# Reading a binder through its substitutions: a helical minibinder on a sorting domain

One valine, partway along a β strand, draws much of the attention in this interface. It is greasy and exposed, and it has charged and polar neighbours on either side, so whatever sits over it must satisfy oil and water at once.

That valine belongs to the secretion system C-terminal sorting domain-containing protein from *Marivirga lumbricoides*. Domains of this type typically mark bacterial proteins for export. The binder is a 65-residue helical minibinder. Every structure here, and every verdict on binding, is a computer's prediction and not a lab measurement.

Target sequence: MNKKCFFIPLVFFFILLSCKEEEVTQDIEAILSEIKVYPNPATEVIYFKLENRLEEAISFEIIDVSGKTELSGQVSFKNSEEQSIEIGHLKGGLYLIYFKLDNAETVKQIIKDDL

Starting binder sequence: QEEEEAEELYYRARRIARRLYRRGRDRSETRNALKFLESLRRNREDPKNFRRALRLWQKYLRKLQ

Here is the predicted structure of the unmutated complex.
């Protein structure tokens, strides 16, 4: 092969390096899925824990078996890994907790004990 | 058409839950999902709440896969 063939491998090497410099992206939905909810079952209070110090507040809804939102709000993990939510007023049963930030969403399940 | 969409969502979520239940992992969560889906289907006072709950359950169950 002539000098053109040698030149081609060199240019191809630079293109590969540029492709390898492509961003490592982290899906916000993956981050939201890391939220831990406890205790389960719960009575008076549940805690949301996220070790990632996300700057934005995360919206949540606690949804009953009929699909009705019984409680909603926002939590921030910017300054704390753990947030508490009072749920003592909810009827005993199974609930979904829906978390949303931008277009990302995740769902957790909890059981509320009647006490 | 809304009724057909809701039925499709119900069967999708139920199929996932049954598969997960048969695998033997997360049996408590998948049994709860099956109960919840059945309760939703019987108690359909608000079609929007019903469809929304089905989508949320499907998303939860997919995470367990």
């Amino acid at each position: 092969m002539n000098k053109k063939c040698f030149f081609i491998p060199l240019v191809f090497f630079f293109i590969l390096l540029s492709c390898k410099e492509e961003e490592v992206t982290q899906d916000i939905e993956a981050i939201l899925s890391e939220i831990k909810v406890y205790p389960n079952p719960a009575t008076e209070v549940i805690y949301f824990k996220l070790e990632n110090r996300l700057e934005e507040a995360i919206s949540f809804e606690i949804i009953d078996v009929s699909g009705k939102t019984e409680l909603s709000g926002q939590v921030s993990f910017k300054n704390s890994e753990e947030q508490s939510i009072e749920i003592g007023h909810l009827k005993g049963g199974l609930y979904l907790i829906y978390f949303k930030l931008d277009n990302a969403e995740t769902v957790k399940q909890i059981i509320k004990d009647d006490l | 058409q809304e009724e057909e969409e809701a039925e499709e969502l119900y069967y999708r979520a139920r199929r996932i839950a049954r598969r997960l239940y048969r695998r033997g992992r997360d049996r408590s969560e998948t049994r709860n999902a099956l109960k919840f889906l059945e309760s939703l289907r019987r108690n359909r006072e608000d079609p929007k709440n019903f469809r929304r709950a089905l989508r949320l359950w499907q998303k939860y169950l997919r995470k367990l896969q």

The valine is V107. In the starting model, L56, K59 and Y60 on the binder's helix 3 all rest against it. Nearby, R52 pairs with the target's E61, and K63 sits uncomfortably close to K108, another positive charge. On helix 2, F36 covers D64, V65 and L94, L40 lies over V65 and S66, and N32 reaches L94. Both chains have an E29, so the text always says whose is meant. Each mutant below is compared with the parent, meaning the best design so far.

## 1. Y60F

Y60, on helix 3, lays its ring across the target's V107, K108 and Q109. The substitution removes only the hydroxyl. Hypothetically, would Y60F make this binder worse at binding the target, or better?

Result: Better, by a wide margin, in the model's estimate. The mutant becomes the parent. F60 covers the same three residues, while the backbones of binder E29 and A33 now hydrogen-bond to Q109. A plausible inference is that the ring matters here and the hydroxyl does not.

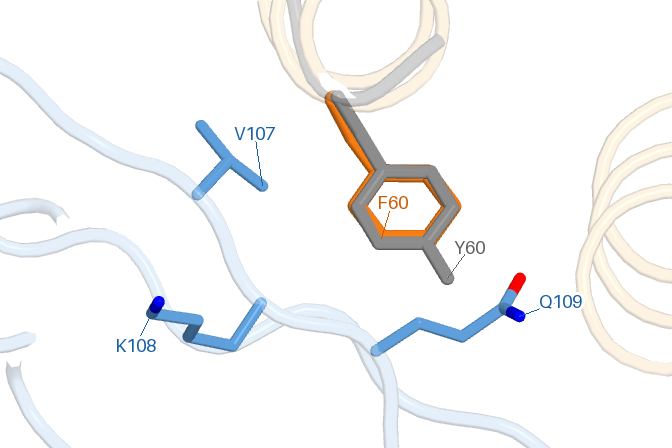
Close-up of Y60F beside target residues V107, K108 and Q109, with the old side chain in gray, the new one in orange and the target in blue. Dashes in these pictures mark polar contacts in a single prediction; some don't hold up in repeat predictions, and the text doesn't count them.

## 2. R52K

R52, on helix 3, forms a salt bridge with the target's E61. Lysine keeps the positive charge on a different side chain. Predict the consequence of R52K for target engagement.

Result: Probably much weaker engagement, so the parent stays. K52 still pairs with E61 and even adds a hydrogen bond to T69. The losses lie elsewhere: the A33 backbone bond to Q109, F36's contact with Y95 and S39's contact with V65. The local contacts don't explain the size of the drop.

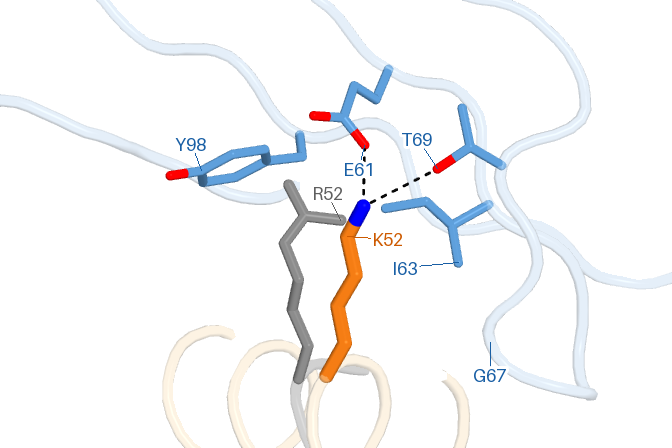
Close-up of R52K, with target residues E61, I63, G67, T69 and Y98.

## 3. L56W

L56, on helix 3, nestles against the target's Y98 and V107. Tryptophan is also hydrophobic, but much larger. I'd be very thankful if you could tell me whether the L56W variant loses or gains affinity relative to the parent.

Result: It is predicted to lose affinity, and heavily. The parent stays. The model finds no arrangement of this mutant on the target that it trusts, so there are no new contacts to read. Sheer bulk is the likeliest culprit, though that is an inference.

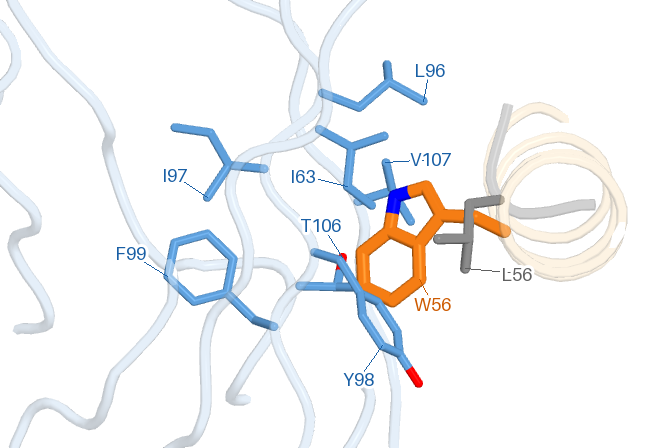
L56W laid onto the earlier design's pose, near target residues I63, L96, Y98 and V107.

## 4. R31A

R31 is on helix 2 and has no steady contact with the target. Alanine removes its charge and most of its length. Is the interaction with the target likely to be reinforced by R31A?

Result: No, likely undermined, and severely. The parent stays. A31 touches nothing on the target either, yet contacts shift elsewhere: the A33 backbone bond to Q109 goes, as do F36 on Y95 and S39 on V65, while W57 settles on L94 and L96. The R52K mutant showed the same changes, so they say little about arginine itself. The cause remains open.

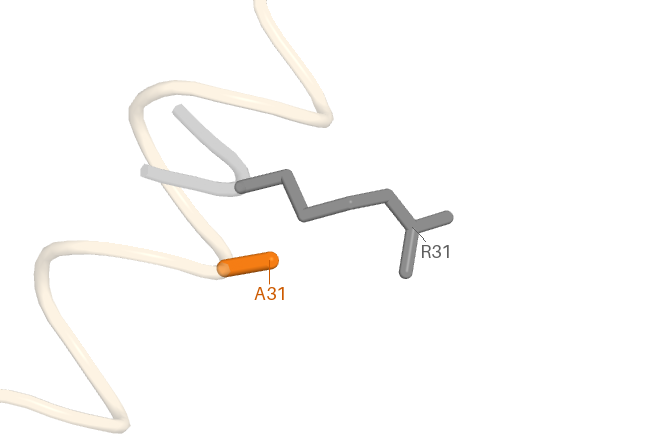
Close-up of R31A on helix 2, where no target residue is near enough to be drawn.

## 5. L56Y

Back to L56 and its contacts with Y98 and V107 on the target. Tyrosine brings an aromatic ring and a polar hydroxyl. Indicate whether L56Y raises, lowers or preserves binding to the target.

Result: Lowers it, by a large predicted margin. The parent stays. Again the model offers no placement worth trusting. Like tryptophan, tyrosine is bulkier than leucine, and the space beside Y98 and V107 may simply not accommodate a bigger side chain.

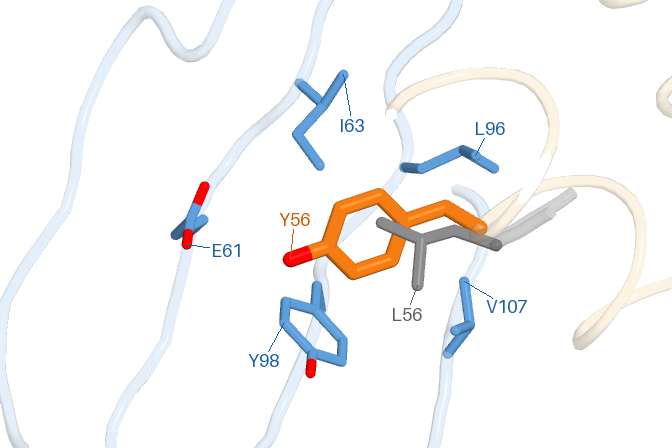
L56Y laid onto the earlier design's pose, near target residues E61, I63, L96, Y98 and V107.

## 6. S39L + E45P + L56F

This mutant changes three places. S39, on helix 2, touches the target's V65; E45, in a loop, has no steady target contact; L56 sits on Y98 and V107. Does S39L + E45P + L56F compromise binding relative to the parent?

Result: Yes, it is expected to compromise it badly. The parent stays. With no dependable pose, none of the new side chains can be assigned a contact. A larger residue at 56 is one suspect, a proline in the loop another, and this trial cannot separate them.

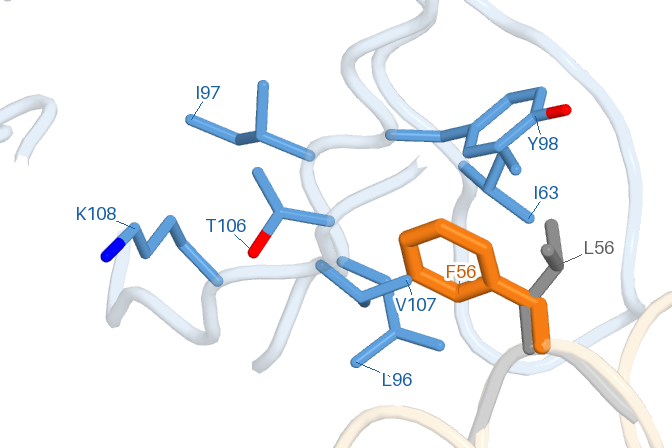
The L56F part of the triple mutant laid onto the earlier design's pose, near target residues I63, L96, Y98 and V107.

## 7. N43D + L56I + K59M

N43, on helix 2, rests on the target's S66. L56 touches Y98 and V107. K59 forms a salt bridge with the target's E29 and lies along E105 and V107. Hypothetically, would N43D + L56I + K59M make this binder worse at binding the target, or better?

Result: Worse, and the predicted fall is large. The parent stays. The model can't place the mutant with any certainty. Methionine gives up the positive charge that faced target E29, which could hurt, but the other two substitutions may be equally responsible.

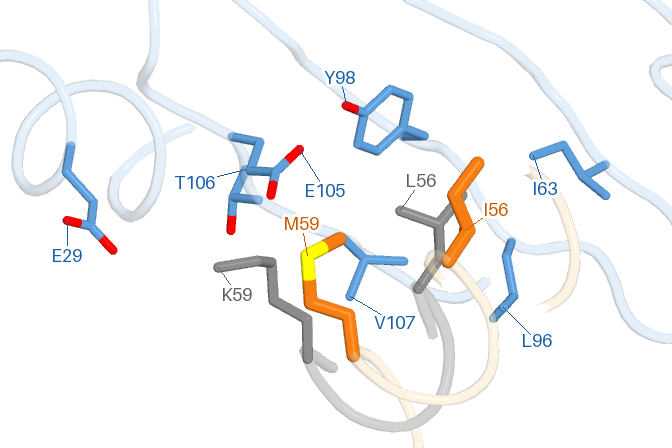
Close-up of K59M and L56I, with target residues E29, Y98, E105 and V107.

## 8. F36V

F36, on helix 2, spreads over the target's D64, V65, L94, Y95 and L96. Valine is hydrophobic too, but far smaller and not aromatic. Predict the consequence of F36V for target engagement.

Result: Probably much weaker engagement. The parent stays. V36 reaches only V65, and L40's backbone bond to the backbone of V65 disappears. New polar contacts, from N32 to Q109 and from R52 to T69, don't make up for it. The likely reason is size: valine is too small to cover what phenylalanine covered.

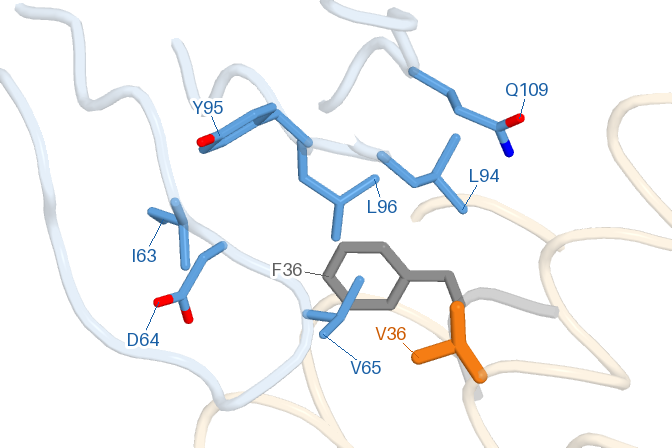
Close-up of F36V, with target residues D64, V65, L94, Y95 and L96.

## 9. E29D

The binder's own E29, on helix 2, hydrogen-bonds to the target's Q109 through its backbone. Aspartate has the same charge on a shorter side chain. I'd be very thankful if you could tell me whether the E29D variant loses or gains affinity relative to the parent.

Result: It loses affinity by a wide margin, according to the prediction. The parent stays. No credible pose emerges for D29. Since the recorded bond uses the backbone, which both residues have, the contacts don't explain why a shorter side chain should cost so much.

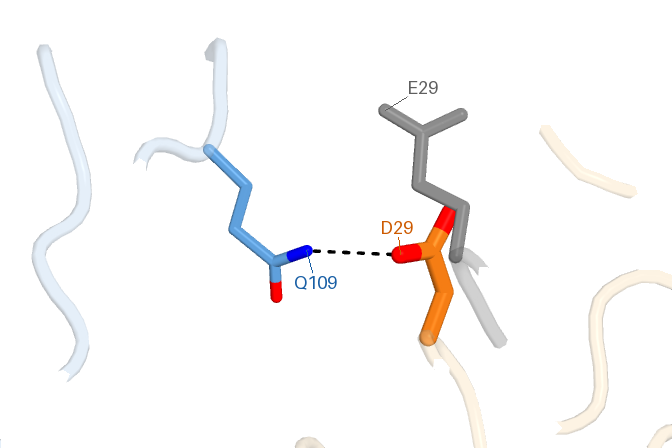
Close-up of E29D on the binder, with target residue Q109.

## 10. F36L

F36 again, with its broad footprint on D64, V65, L94, Y95 and L96 of the target. Leucine is larger than valine but still lacks a ring. Is the interaction with the target likely to be reinforced by F36L?

Result: No, likely undermined, and strongly. The parent stays. The model doesn't commit to a binding arrangement, so L36 has no contacts to report. Taken with F36V, the inference is that this patch calls for an aromatic side chain, not just a hydrophobic one.

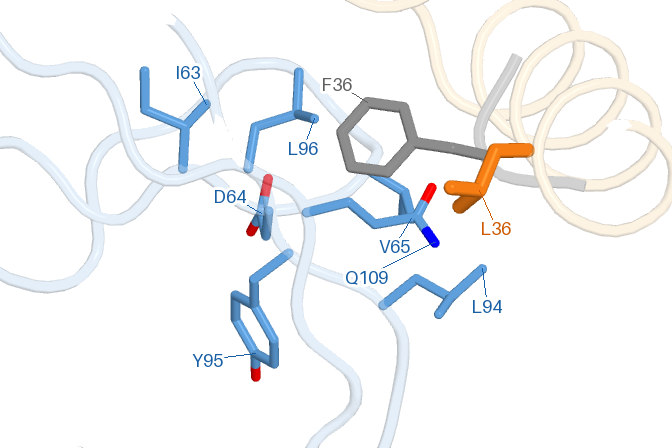
Close-up of F36L, with target residues D64, V65, L94, Y95 and L96.

## 11. N43I

N43, near the end of helix 2, lies against the target's S66. Isoleucine swaps a polar amide for a branched hydrocarbon. Indicate whether N43I raises, lowers or preserves binding to the target.

Result: Lowers it, with a large predicted loss. The parent stays. The mutant has no pose the model stands behind. Serine is small and polar, so a greasy partner probably suits it less well than asparagine does.

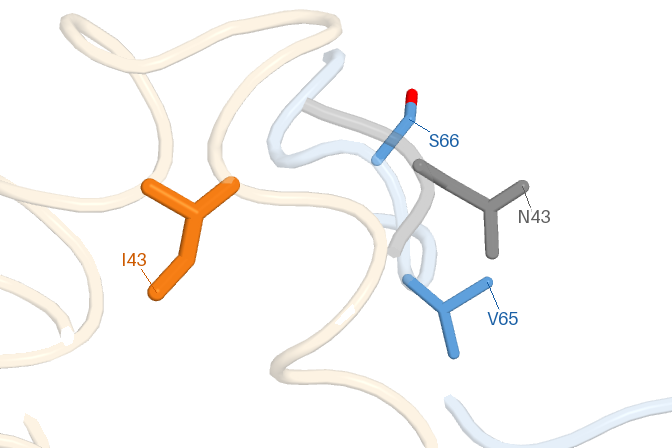
N43I laid onto the earlier design's pose, near target residues V65 and S66.

## 12. N49D + K59I + K63Q

All three positions are on helix 3. N49 touches the target's G67. K59 pairs with target E29 and lies along E105 and V107. K63 only grazes E29, S33 and T106 of the target. Does N49D + K59I + K63Q compromise binding relative to the parent?

Result: No, it's a predicted improvement, and a clear one. The mutant becomes the parent. D49 still meets G67, and I59 keeps E105 and V107 but gives up the salt bridge. Q63 hydrogen-bonds to T106 and to the backbone of V107. Those new bonds are an attractive explanation, but the three substitutions arrived together and share the credit.

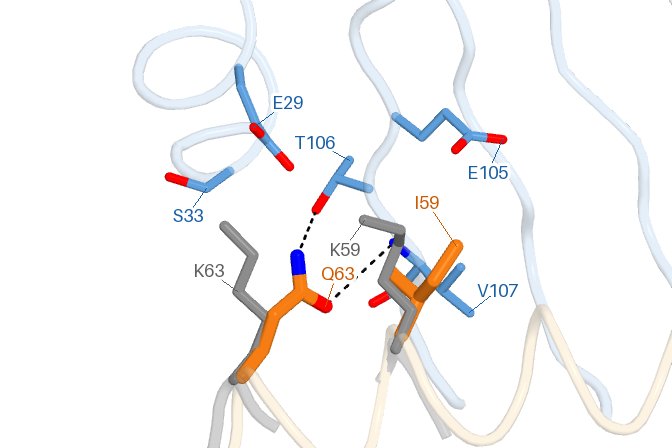
Close-up of K59I and K63Q, with target residues E29, S33, E105, T106 and V107.

## 13. D49N + F60Q + Q63M

D49 touches the target's G67, F60 covers V107, K108 and Q109, and Q63 holds T106 and the backbone of V107. Hypothetically, would D49N + F60Q + Q63M make this binder worse at binding the target, or better?

Result: Much worse, by the model's reckoning. The parent stays. N49 still meets G67, Q60 loses K108, and M63 has only glancing contact with S33 and T106. Binder R62 gains a salt bridge with target E29, without rescuing the design. Methionine's side chain can't replace glutamine's hydrogen bonds, a probable part of the loss, though not one this trial isolates.

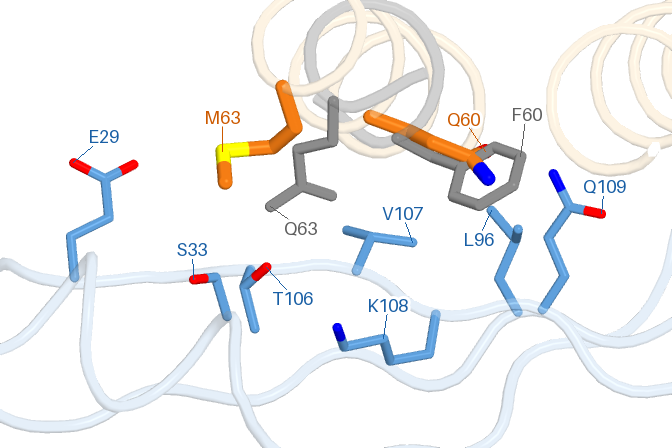
Close-up of F60Q and Q63M, with target residues T106, V107, K108 and Q109.

## 14. W57L

W57, on helix 3, makes only light contact with the target's L96. Leucine is smaller and has no ring. Predict the consequence of W57L for target engagement.

Result: Probably stronger engagement, by a clear step. The mutant becomes the parent. L57 sits properly against L96, although the backbone bonds from binder E29 and A33 to Q109 drop out. The inference is that a compact aliphatic side chain matches a leucine better here than a bulky ring does.

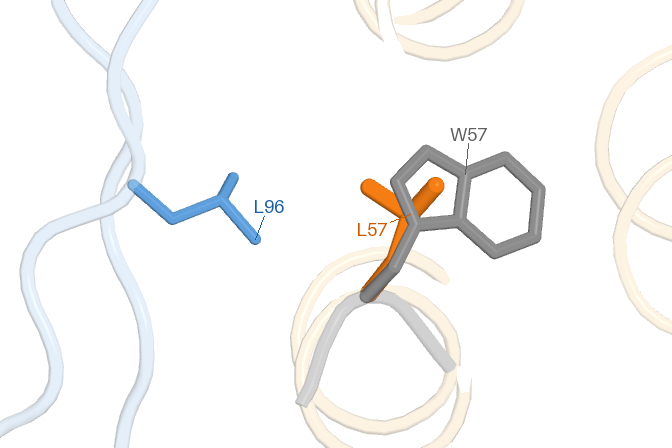
Close-up of W57L, with target residue L96.

## 15. S39L

S39, on helix 2, touches the target's V65. This substitution appeared earlier in a triple mutant; here it stands alone on a newer parent. I'd be very thankful if you could tell me whether the S39L variant loses or gains affinity relative to the parent.

Result: It gains affinity, the model predicts, and the gain is clear. The mutant becomes the parent. L39 meets the same V65, now with a larger hydrophobic side chain. Greasy against greasy is the natural reading.

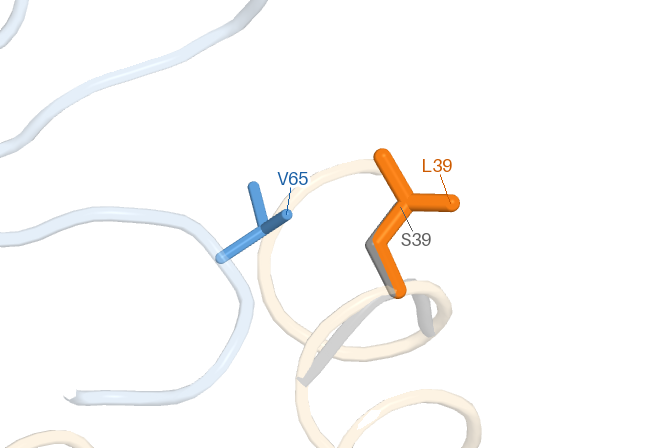
Close-up of S39L, with target residue V65.

## 16. Y10A

Y10 is on helix 1 and makes no steady contact with the target. Alanine removes its entire ring. Is the interaction with the target likely to be reinforced by Y10A?

Result: No, likely undermined, to a clear but not dramatic degree. The parent stays. A10 doesn't touch the target either, so the interface offers no explanation. Tyrosine may help hold the binder's own helices together, but that is only a guess.

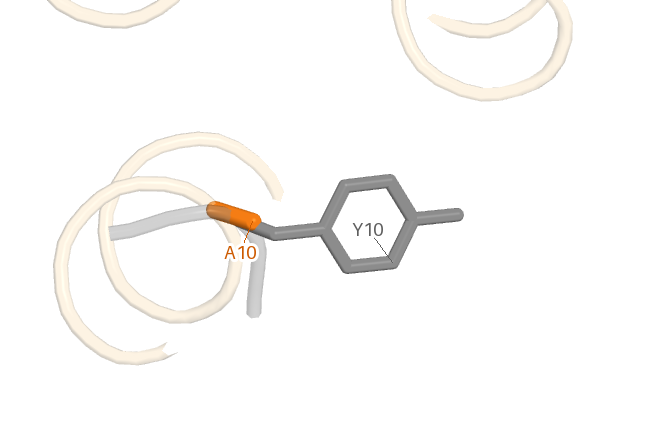
Close-up of Y10A on helix 1, where no target residue is near enough to be drawn.

## 17. A33P

A33, on helix 2, brushes the target's Q109. Proline is modest in size, but its ring ties back into the backbone. Indicate whether A33P raises, lowers or preserves binding to the target.

Result: Lowers it, and the predicted loss is large. The parent stays. P33 brushes Q109 just as alanine did, so the direct contact hardly changes. Proline is a poor fit within most helices, and a disturbed helix 2 is the likeliest reason.

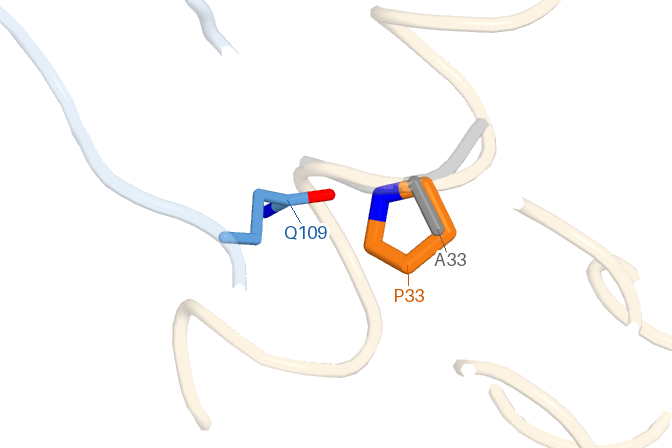
Close-up of A33P, with target residue Q109.

## 18. A33S + N43S + L56F

A33 brushes the target's Q109, N43 rests on S66, and L56 now touches I63 as well as Y98 and V107. Does A33S + N43S + L56F compromise binding relative to the parent?

Result: Yes, the model expects it to, by a clear margin. The parent stays. S33 gains a hydrogen bond to Q109 and S43 keeps S66, but F56 loses V107 while holding I63 and Y98. That lost contact may matter, yet with three substitutions at once the blame can't be assigned.

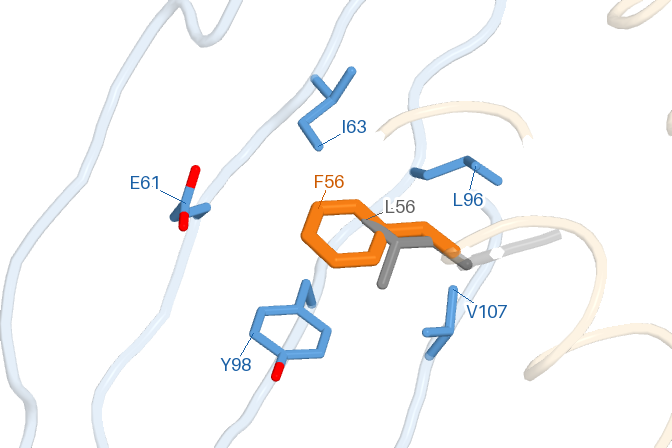
Close-up of L56F from the triple mutant, with target residues E61, I63, L96, Y98 and V107.

## 19. Q63S

Q63, on helix 3, hydrogen-bonds to the target's T106 and to the backbone of V107. Serine is polar but much shorter. Hypothetically, would Q63S make this binder worse at binding the target, or better?

Result: Worse, and the predicted drop is large. The parent stays. S63 manages only a faint touch on V107, and both hydrogen bonds are gone. Serine is probably too short to reach them.

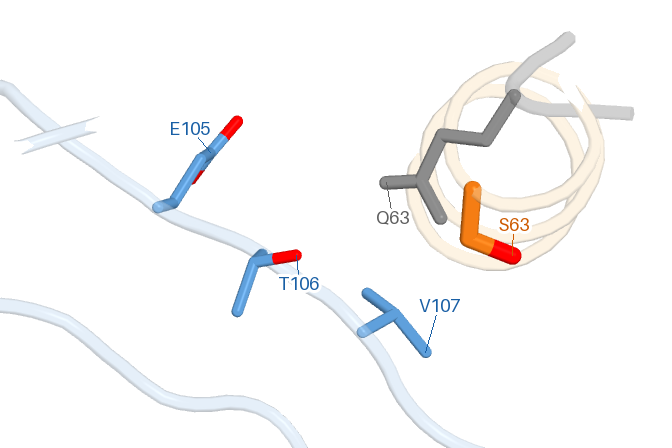
Close-up of Q63S, with target residues E105, T106 and V107.

## The final design

The S39L mutant is the overall best, predicted to bind far better than the starting design. It carries S39L, N49D, W57L, K59I, Y60F and K63Q.

Final binder sequence: QEEEEAEELYYRARRIARRLYRRGRDRSETRNALKFLELLRRNREDPKDFRRALRLLQIFLRQLQ

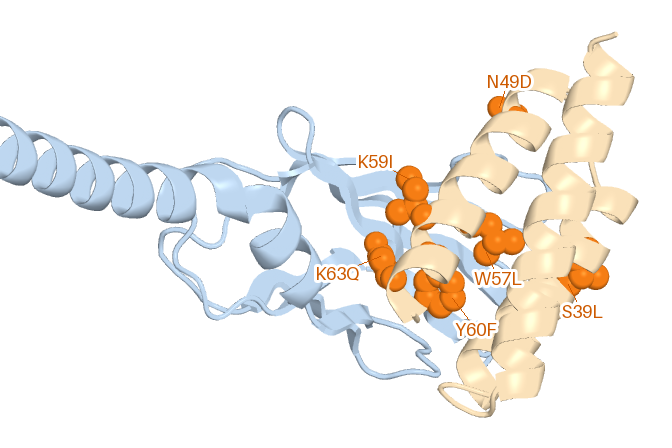
The whole final complex, target in pale blue and binder in pale orange, with the side chains that differ from the start shown as orange spheres.

## What this target wants from a binder

The predictions favor a helix 3 that lays a hydrophobic strip along the target's strands and finishes with a polar grip. Position 56 does best with leucine against I63, Y98 and V107: tryptophan and tyrosine each fail alone, while phenylalanine and isoleucine appear only in losing combinations. Position 57 prefers leucine, facing L96, to tryptophan. Position 60 favors phenylalanine over tyrosine across V107, K108 and Q109. Position 63 needs the reach of glutamine, since serine loses the bonds to T106 and V107. Arginine at 52, paired with E61, is favored over lysine, for reasons the contacts leave unclear.

On helix 2, position 36 wants phenylalanine, because neither valine nor leucine replaces it over V65, L94 and their neighbours. Leucine at 39 suits V65, and asparagine at 43 suits S66 better than isoleucine does.

Some lessons stay tentative. Aspartate at 49 and isoleucine at 59 arrived in a successful group, so their separate value is unknown. The group does suggest that a salt bridge from position 59 to the target's E29 is dispensable.

What to avoid, on these predictions, is extra bulk at 56, a smaller or ringless side chain at 36, a greasy one at 43, and proline at 33. Residues away from the interface also deserve care: R31 and Y10 touch nothing on the target, yet replacing either with alanine is predicted to weaken binding.